Engineer: The target is an archease domain-containing protein from unclassified Candidatus Omnitrophota.

Target sequence: MKRYEQFSHTADIGVRVFGRTLEELFENAAFAMFDIIADLDGLKGDITRDFELTAPNYEELLISWLDELLYNFYTKGIIFYKFEVTLVSADLINAKAFGRAVSDNRNRLKTEIKAATYYNLKIIKKDDYYEVDIIFDV

Starting minibinder: QEYYISVLSNRELSEENIRAVQEEYHLELLEKIPEEGEAVRYRFRVLKIVGMTPHELADNVNRFLHKEEGKSFLFIPVHIRPVPQ

Folding the sequences together gives this model.
């Protein structure tokens, strides 16, 4: 199963994200976002960050997860390329992300993402997997 | 149902832009809290929502603030939450 597929949405970028579990869905959402931001091929690094976030429902939790990663990208200069989500519950995520300094890798940068939006944001359970469409404001 | 909007900006927003977003979207600034580094968190009470859903309001506020703050890249995540009773 692919992690995500990209689609056009007016001047913005949309992704359809897949996961067999919610944890995998959240991992693949983060990967999709950074795959838009930067060329991740062959990227390795020595930076790790731990995350524990809360929100009132799964969709709010997903937005909070993506925003926290974007916050680290813009304020601390970290390109994240690998994600390990250990728990997603109705109101909590525990995760770790692996990254590399932007300063070493400016030539990898592709697209600025201003925000992950709430537009038609709904996590859908299919038979054997979850999916979600995310529209990024670019 | 009452809502608030939390705005986390990687830099302090201008007083003019804070005033403008309050007028445009019927918000009242409640708190301005320094965060790590140059980041600042703003909490707004939502006085009313006109012609949109709460999530549409959050997305619109985000776009408004990005447009007004222009020249330096500025990350501004915006979340809307119901006020607990």
């Amino acid at each position: 199963m692919k992690r995500y597929e990209q689609f056009s949405h007016t001047a913005d970028i949309g992704v359809r994200v897949f996961g067999r579990t919610l944890e995998e869905l959240f991992e693949n959402a983060a990967f999709a976002m950074f795959d838009i931001i930067a060329d991740l091929d062959g990227l390795k690094g020595d930076i790790t960050r731990d995350f524990e976030l809360t929100a009132p429902n799964y969709e709010e939790l997903l937005i909070s997860w993506l925003d926290e990663l974007l916050y680290n990208f813009y304020t601390k200069g970290i390109i994240f390329y690998k994600f390990e989500v250990t728990l997603v519950s109705a109101d909590l995520i525990n995760a770790k992300a692996f990254g590399r300094a932007v300063s070493d890798n400016r030539n990898r940068l592709k697209t600025e993402i201003k925000a992950a939006t709430y537009y038609n944001l709904k996590i859908i359970k299919k038979d054997d997997y979850y999916e979600v469409d995310i529209i990024f404001d670019v | 149902q009452e809502y608030y909007i939390s705005v986390l900006s990687n830099r302090e927003l201008s007083e003019e832009n804070i005033r403008a977003v309050q007028e445009e979207y019927h918000l009242e600034l409640l708190e301005k809290i320094p965060e790590e580094g140059e980041a600042v968190r703003y909490r707004f009470r939502v006085l009313k929502i006109v012609g949109m859903t709460p999530h549409e309001l959050a997305d619109n506020v985000n776009r408004f603030l990005h447009k007004e703050e222009g020249k330096s890249f500025l990350f501004i995540p915006v979340h809307i939450r119901p006020v607990p009773q």

How does the binder sit?

Analyst: All structures and binding effects here are computed, not measured. The binder's fourth strand and preceding loop lie along the target helix carrying E60, D67, Y71 and Y74. Its second helix meets the target loop around Y118 and reaches target D137.

Engineer: Does R to S at position 81 tend to improve or spoil binding?

Analyst: It is predicted to spoil it. Binder R81, on the fourth strand, rests against target P56 and forms a salt bridge with E60. Serine, short and uncharged, keeps no lasting contact, which probably explains the loss.

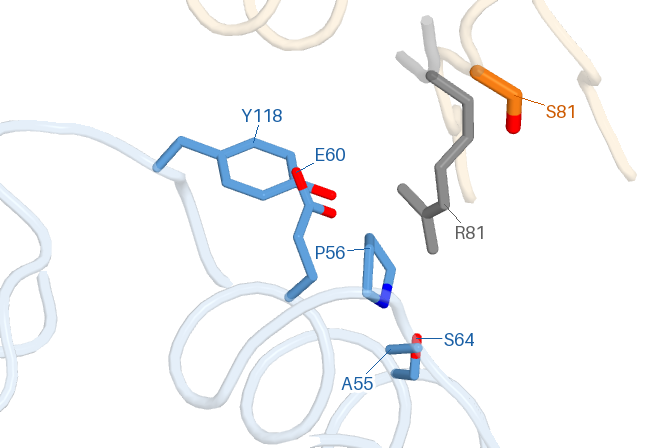
R to S at position 81 near target P56 and E60, with the old side chain gray, the new one orange and target residues blue. Here and below, any dashes link polar atoms that lie close in one sampled model; only those that persist from model to model count as bonds in the text.

Engineer: With D to Q at position 59, does the binder become less sticky?

Analyst: Yes, much less in the prediction. Binder D59, on the second helix, packs against target T117 and Y118 and hydrogen-bonds to the Y118 backbone. The glutamine variant has no reliable pose, so its contacts are uncertain.

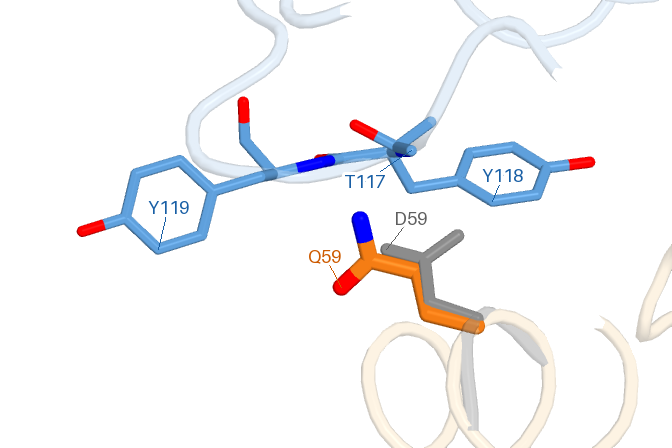
D to Q at position 59, overlaid on the earlier design's pose, with target T117, Y118 and Y119.

Engineer: What happens if we go with P to S at position 77?

Analyst: Predicted binding improves greatly, and this becomes the current lead. Both residues pack against target D67, so the contacts don't explain the gain. Serine may suit the fourth strand better, since it restores the backbone NH that proline lacks, and its hydroxyl suits an acidic neighbor.

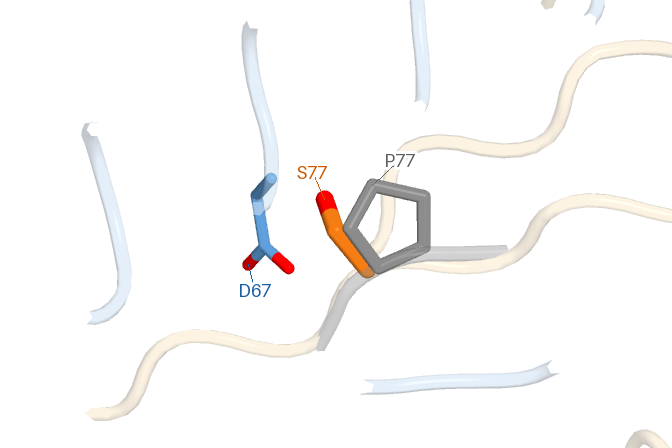
P to S at position 77, beside target D67.

Engineer: Does D to N at position 59 tighten or loosen the modelled complex?

Analyst: It loosens it greatly. In the current lead, binder D59 hydrogen-bonds to the backbone of target Y118 and Y119. Asparagine holds Y118 but loses Y119 and the T117 packing, though binder S77 gains a hydrogen bond to target D67. A neutral amide seems a poor substitute for the carboxylate.

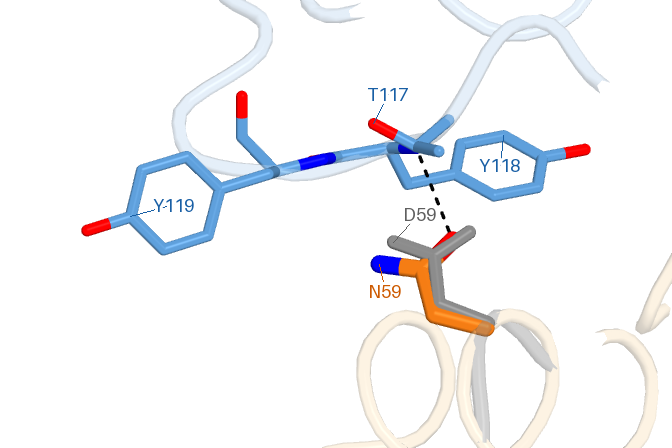
D to N at position 59, with target T117, Y118 and Y119.

Engineer: Should I to N at position 80 bind worse than the current lead?

Analyst: Yes, it is expected to bind far worse. Either residue, on the fourth strand, only grazes target E60, but the pose shifts. Binder R81 leaves target P56 and binder F73 loses a backbone hydrogen bond to target E112, although the S77 bond appears. Isoleucine may support the binder's own fold.

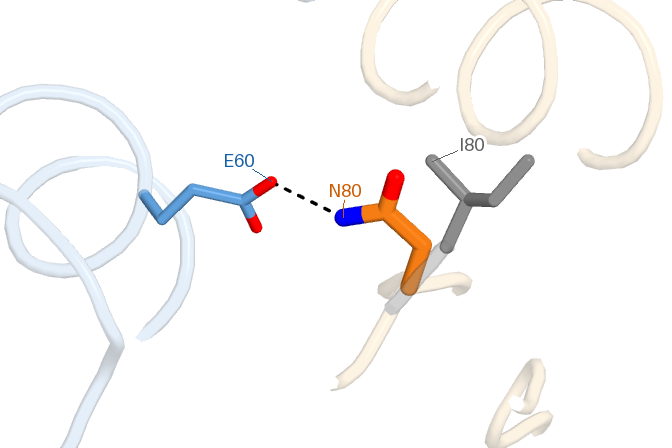
I to N at position 80, near target E60.

Engineer: Does F to G at position 75 help or harm binding?

Analyst: It harms predicted binding badly. Binder F75 reaches from a loop to pack against target D67, L70, Y71 and Y74, whereas glycine just brushes Y74. New contacts from binder H55, S77 and R81 apparently cannot repay leaving that largely hydrophobic patch bare.

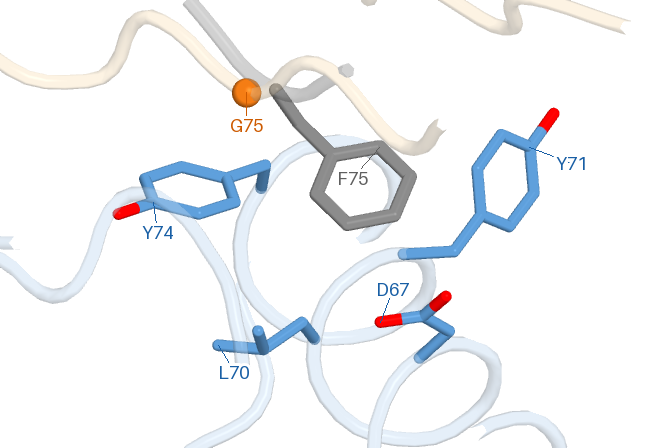
F to G at position 75, with target D67, L70, Y71 and Y74.

Engineer: Is the binder less sticky with E to A at position 36?

Analyst: No, about equally sticky in the model. Binder E36, on the second strand, forms a salt bridge with target K76, while alanine merely skims target Y71. The backbone bond from binder F73 to target E112 also goes. Neither seems to contribute much.

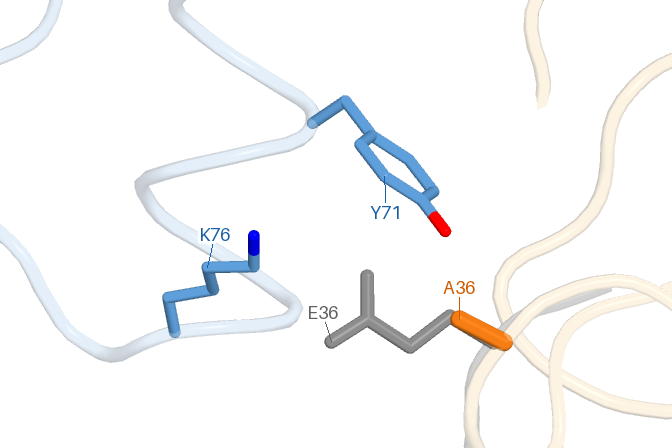
E to A at position 36, with target Y71 and K76.

Engineer: What does L to M at position 8 do?

Analyst: Predicted binding is roughly unchanged. On the first strand, leucine and methionine both lean on target Y71, so either hydrophobic side chain appears adequate against that ring.

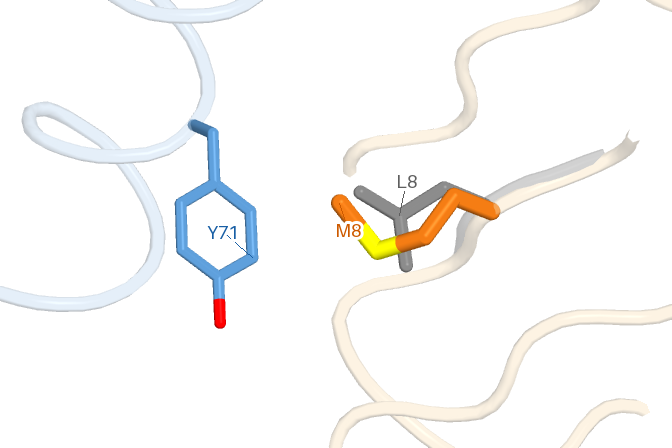
L to M at position 8, beside target Y71.

Engineer: Does H to L at position 55 make the modelled complex tighter or looser?

Analyst: Neither. Binder H55, on the second helix, hydrogen-bonds to target E60 and packs against Y118. Leucine packs against both, and binder S77 picks up its bond to target D67. The histidine's hydrogen bond looks replaceable.

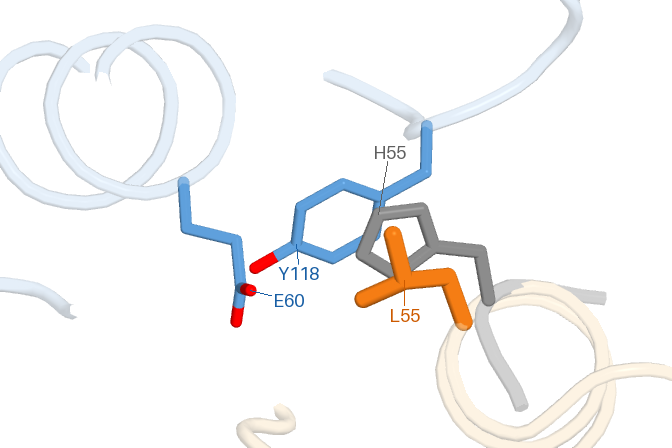
H to L at position 55, with target E60 and Y118.

Engineer: Would H to K at position 79 bind worse than the current lead?

Analyst: No, it is predicted to bind better, and it becomes the current lead, keeping S77. Binder H79, on the fourth strand, touches target S64 and hydrogen-bonds to D67. Lysine makes a salt bridge with D67, and its full positive charge probably suits that acid better. Binder S77 also bonds to D67, and binder R63 packs against target D137.

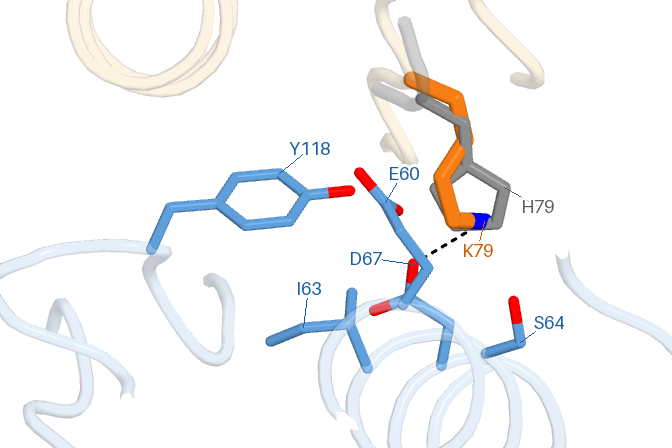
H to K at position 79, with target E60, S64 and D67.

Engineer: Does F to Y at position 75 tend to improve or spoil binding?

Analyst: It tends to spoil it in the prediction. Tyrosine keeps the packing against target L70, Y71 and Y74 and adds hydrogen bonds to the side chain and backbone of D67. Burying its hydroxyl may cost more than those bonds return.

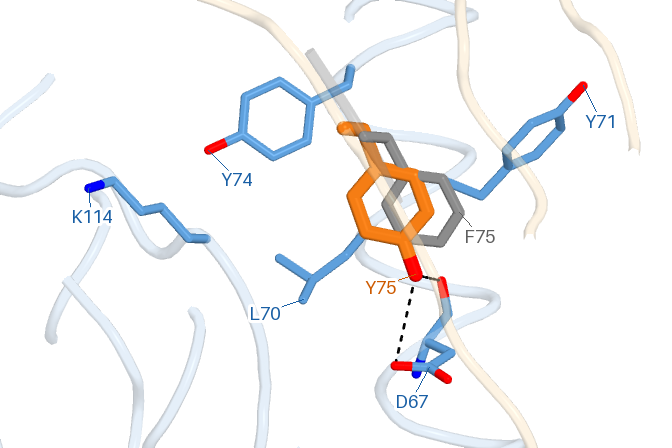
F to Y at position 75, with target D67, L70, Y71 and Y74.

Engineer: With Y to E at position 4, does the binder lose stickiness?

Analyst: No, its predicted grip is about the same. Neither residue at this first-strand position stays in contact with the target, which probably explains the tolerance.

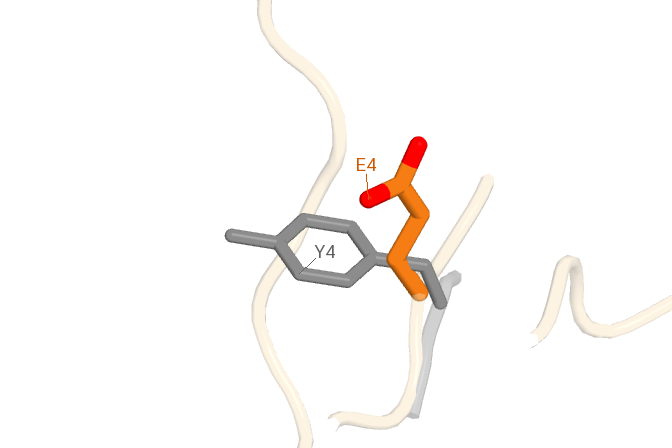
Y to E at position 4, with no target residue close enough to draw.

Engineer: What happens with F to I at position 75?

Analyst: Predicted binding gets much weaker. Isoleucine touches target Y71 and Y74 but misses D67 and L70, and binder R63 stops packing against target D137. Hydrophobicity alone seems insufficient without the ring's reach and flat shape.

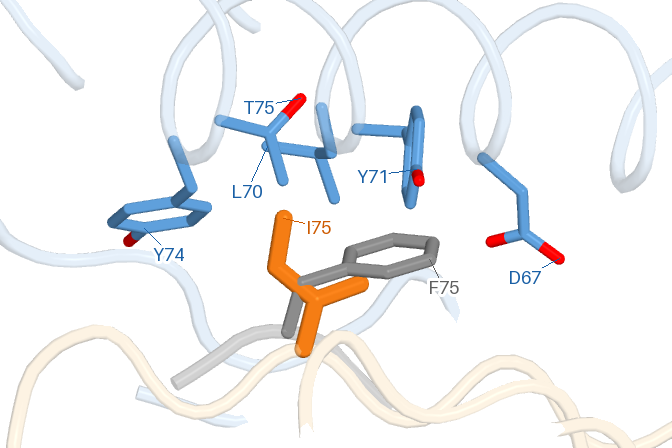
F to I at position 75, with target D67, L70, Y71 and Y74.

Engineer: In the model, does D to E at position 59 tighten or loosen the complex?

Analyst: It loosens it considerably. Glutamate keeps the charge and the backbone bonds to target Y118 and Y119, but loses T117. Binder A58 also leaves Y118, and binder R63 loses its salt bridge with target D12 and its packing on D137. The longer side chain may hold the helix away from the target.

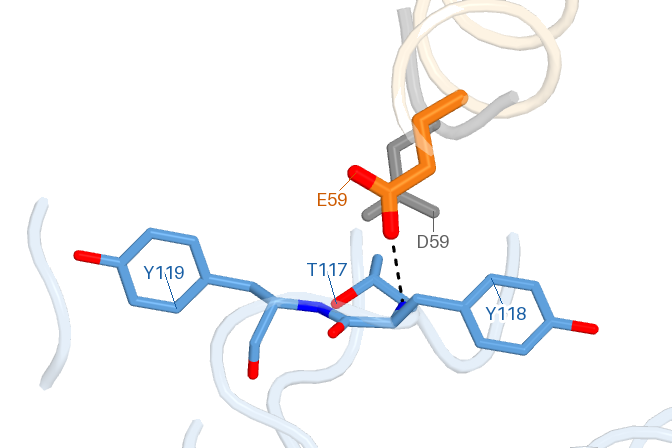
D to E at position 59, with target T117, Y118 and Y119.

Engineer: Should V to Y at position 78 bind worse than the current lead?

Analyst: Yes, far worse by prediction. Binder V78, on the fourth strand, hardly reaches target Y118. Tyrosine packs against it, but the salt bridge from binder K79 to target D67 disappears. The added bulk may displace the strand.

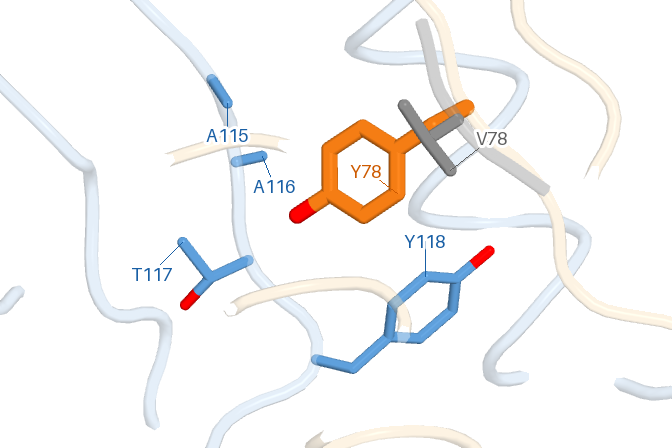
V to Y at position 78, with target A115, T117 and Y118.

Engineer: Does E to D at position 36 improve or spoil binding?

Analyst: It seems to do neither in the model. The shorter acid loses the salt bridge with target K76 and only brushes Y71. As with alanine, that bridge appears dispensable.

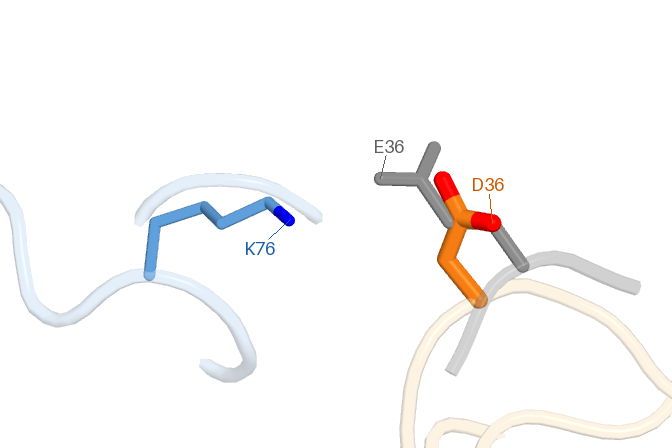
E to D at position 36, near target K76.

Engineer: Does D to H at position 59 make the binder less sticky?

Analyst: Yes, it is predicted to be far less sticky. Histidine touches target T117 but loses the backbone bonds to Y118 and Y119, and binder A58 comes off Y118. Like the other replacements, it presumably lacks aspartate's combination of short reach and negative charge.

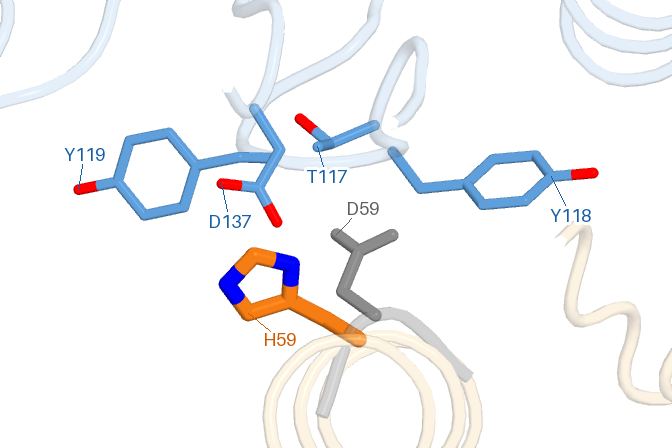
D to H at position 59, with target T117, Y118, Y119 and D137.

Engineer: What happens to binding with F to G at position 73?

Analyst: It is predicted to improve, making this the current lead. Binder F73, in a loop, packs against target Y74. Glycine gives that up and makes a backbone hydrogen bond to target E112. Flexibility may help the loop settle, but an earlier lead makes that bond with phenylalanine too, so the explanation is tentative.

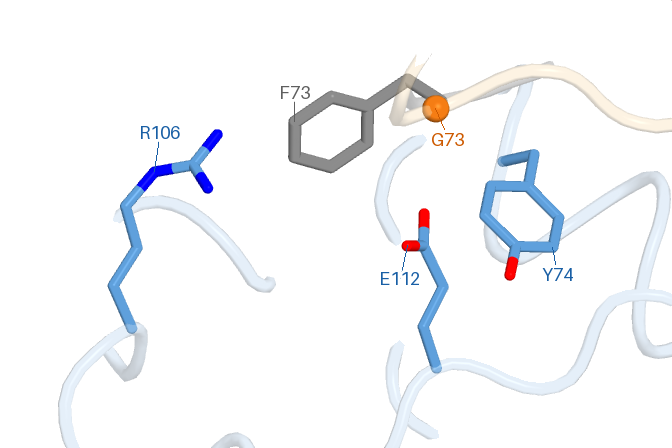
F to G at position 73, with target Y74, R106 and E112.

Engineer: Which design is best overall?

Analyst: That one, combining P to S at position 77, H to K at position 79 and F to G at position 73. It is predicted to bind far better than the start, with a confidently modelled interface.

Final sequence: QEYYISVLSNRELSEENIRAVQEEYHLELLEKIPEEGEAVRYRFRVLKIVGMTPHELADNVNRFLHKEEGKSGLFISVKIRPVPQ

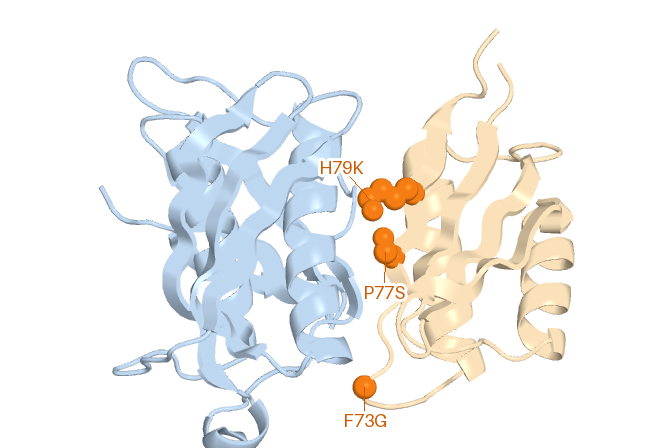
The final complex, with the target pale blue, the binder pale orange and side chains that differ from the start as orange spheres.

Engineer: So what does this target want from a binder?

Analyst: The predictions favor aspartate at binder position 59, gripping the backbone of target Y118 and Y119, and phenylalanine at 75, covering target L70, Y71 and Y74. Along the target helix's acidic face, they favor serine at 77 and lysine at 79 for D67, and arginine at 81 for E60. Glycine is preferred to phenylalanine at 73, while binder positions 4, 8, 36 and 55 tolerate the edits tried.

They disfavor even close substitutes at 59 and 75, proline at 77, a bulky ring at 78, polar asparagine at 80 and a short neutral residue at 81. Extra contacts are no guarantee of better predicted binding, especially when they disturb existing ones.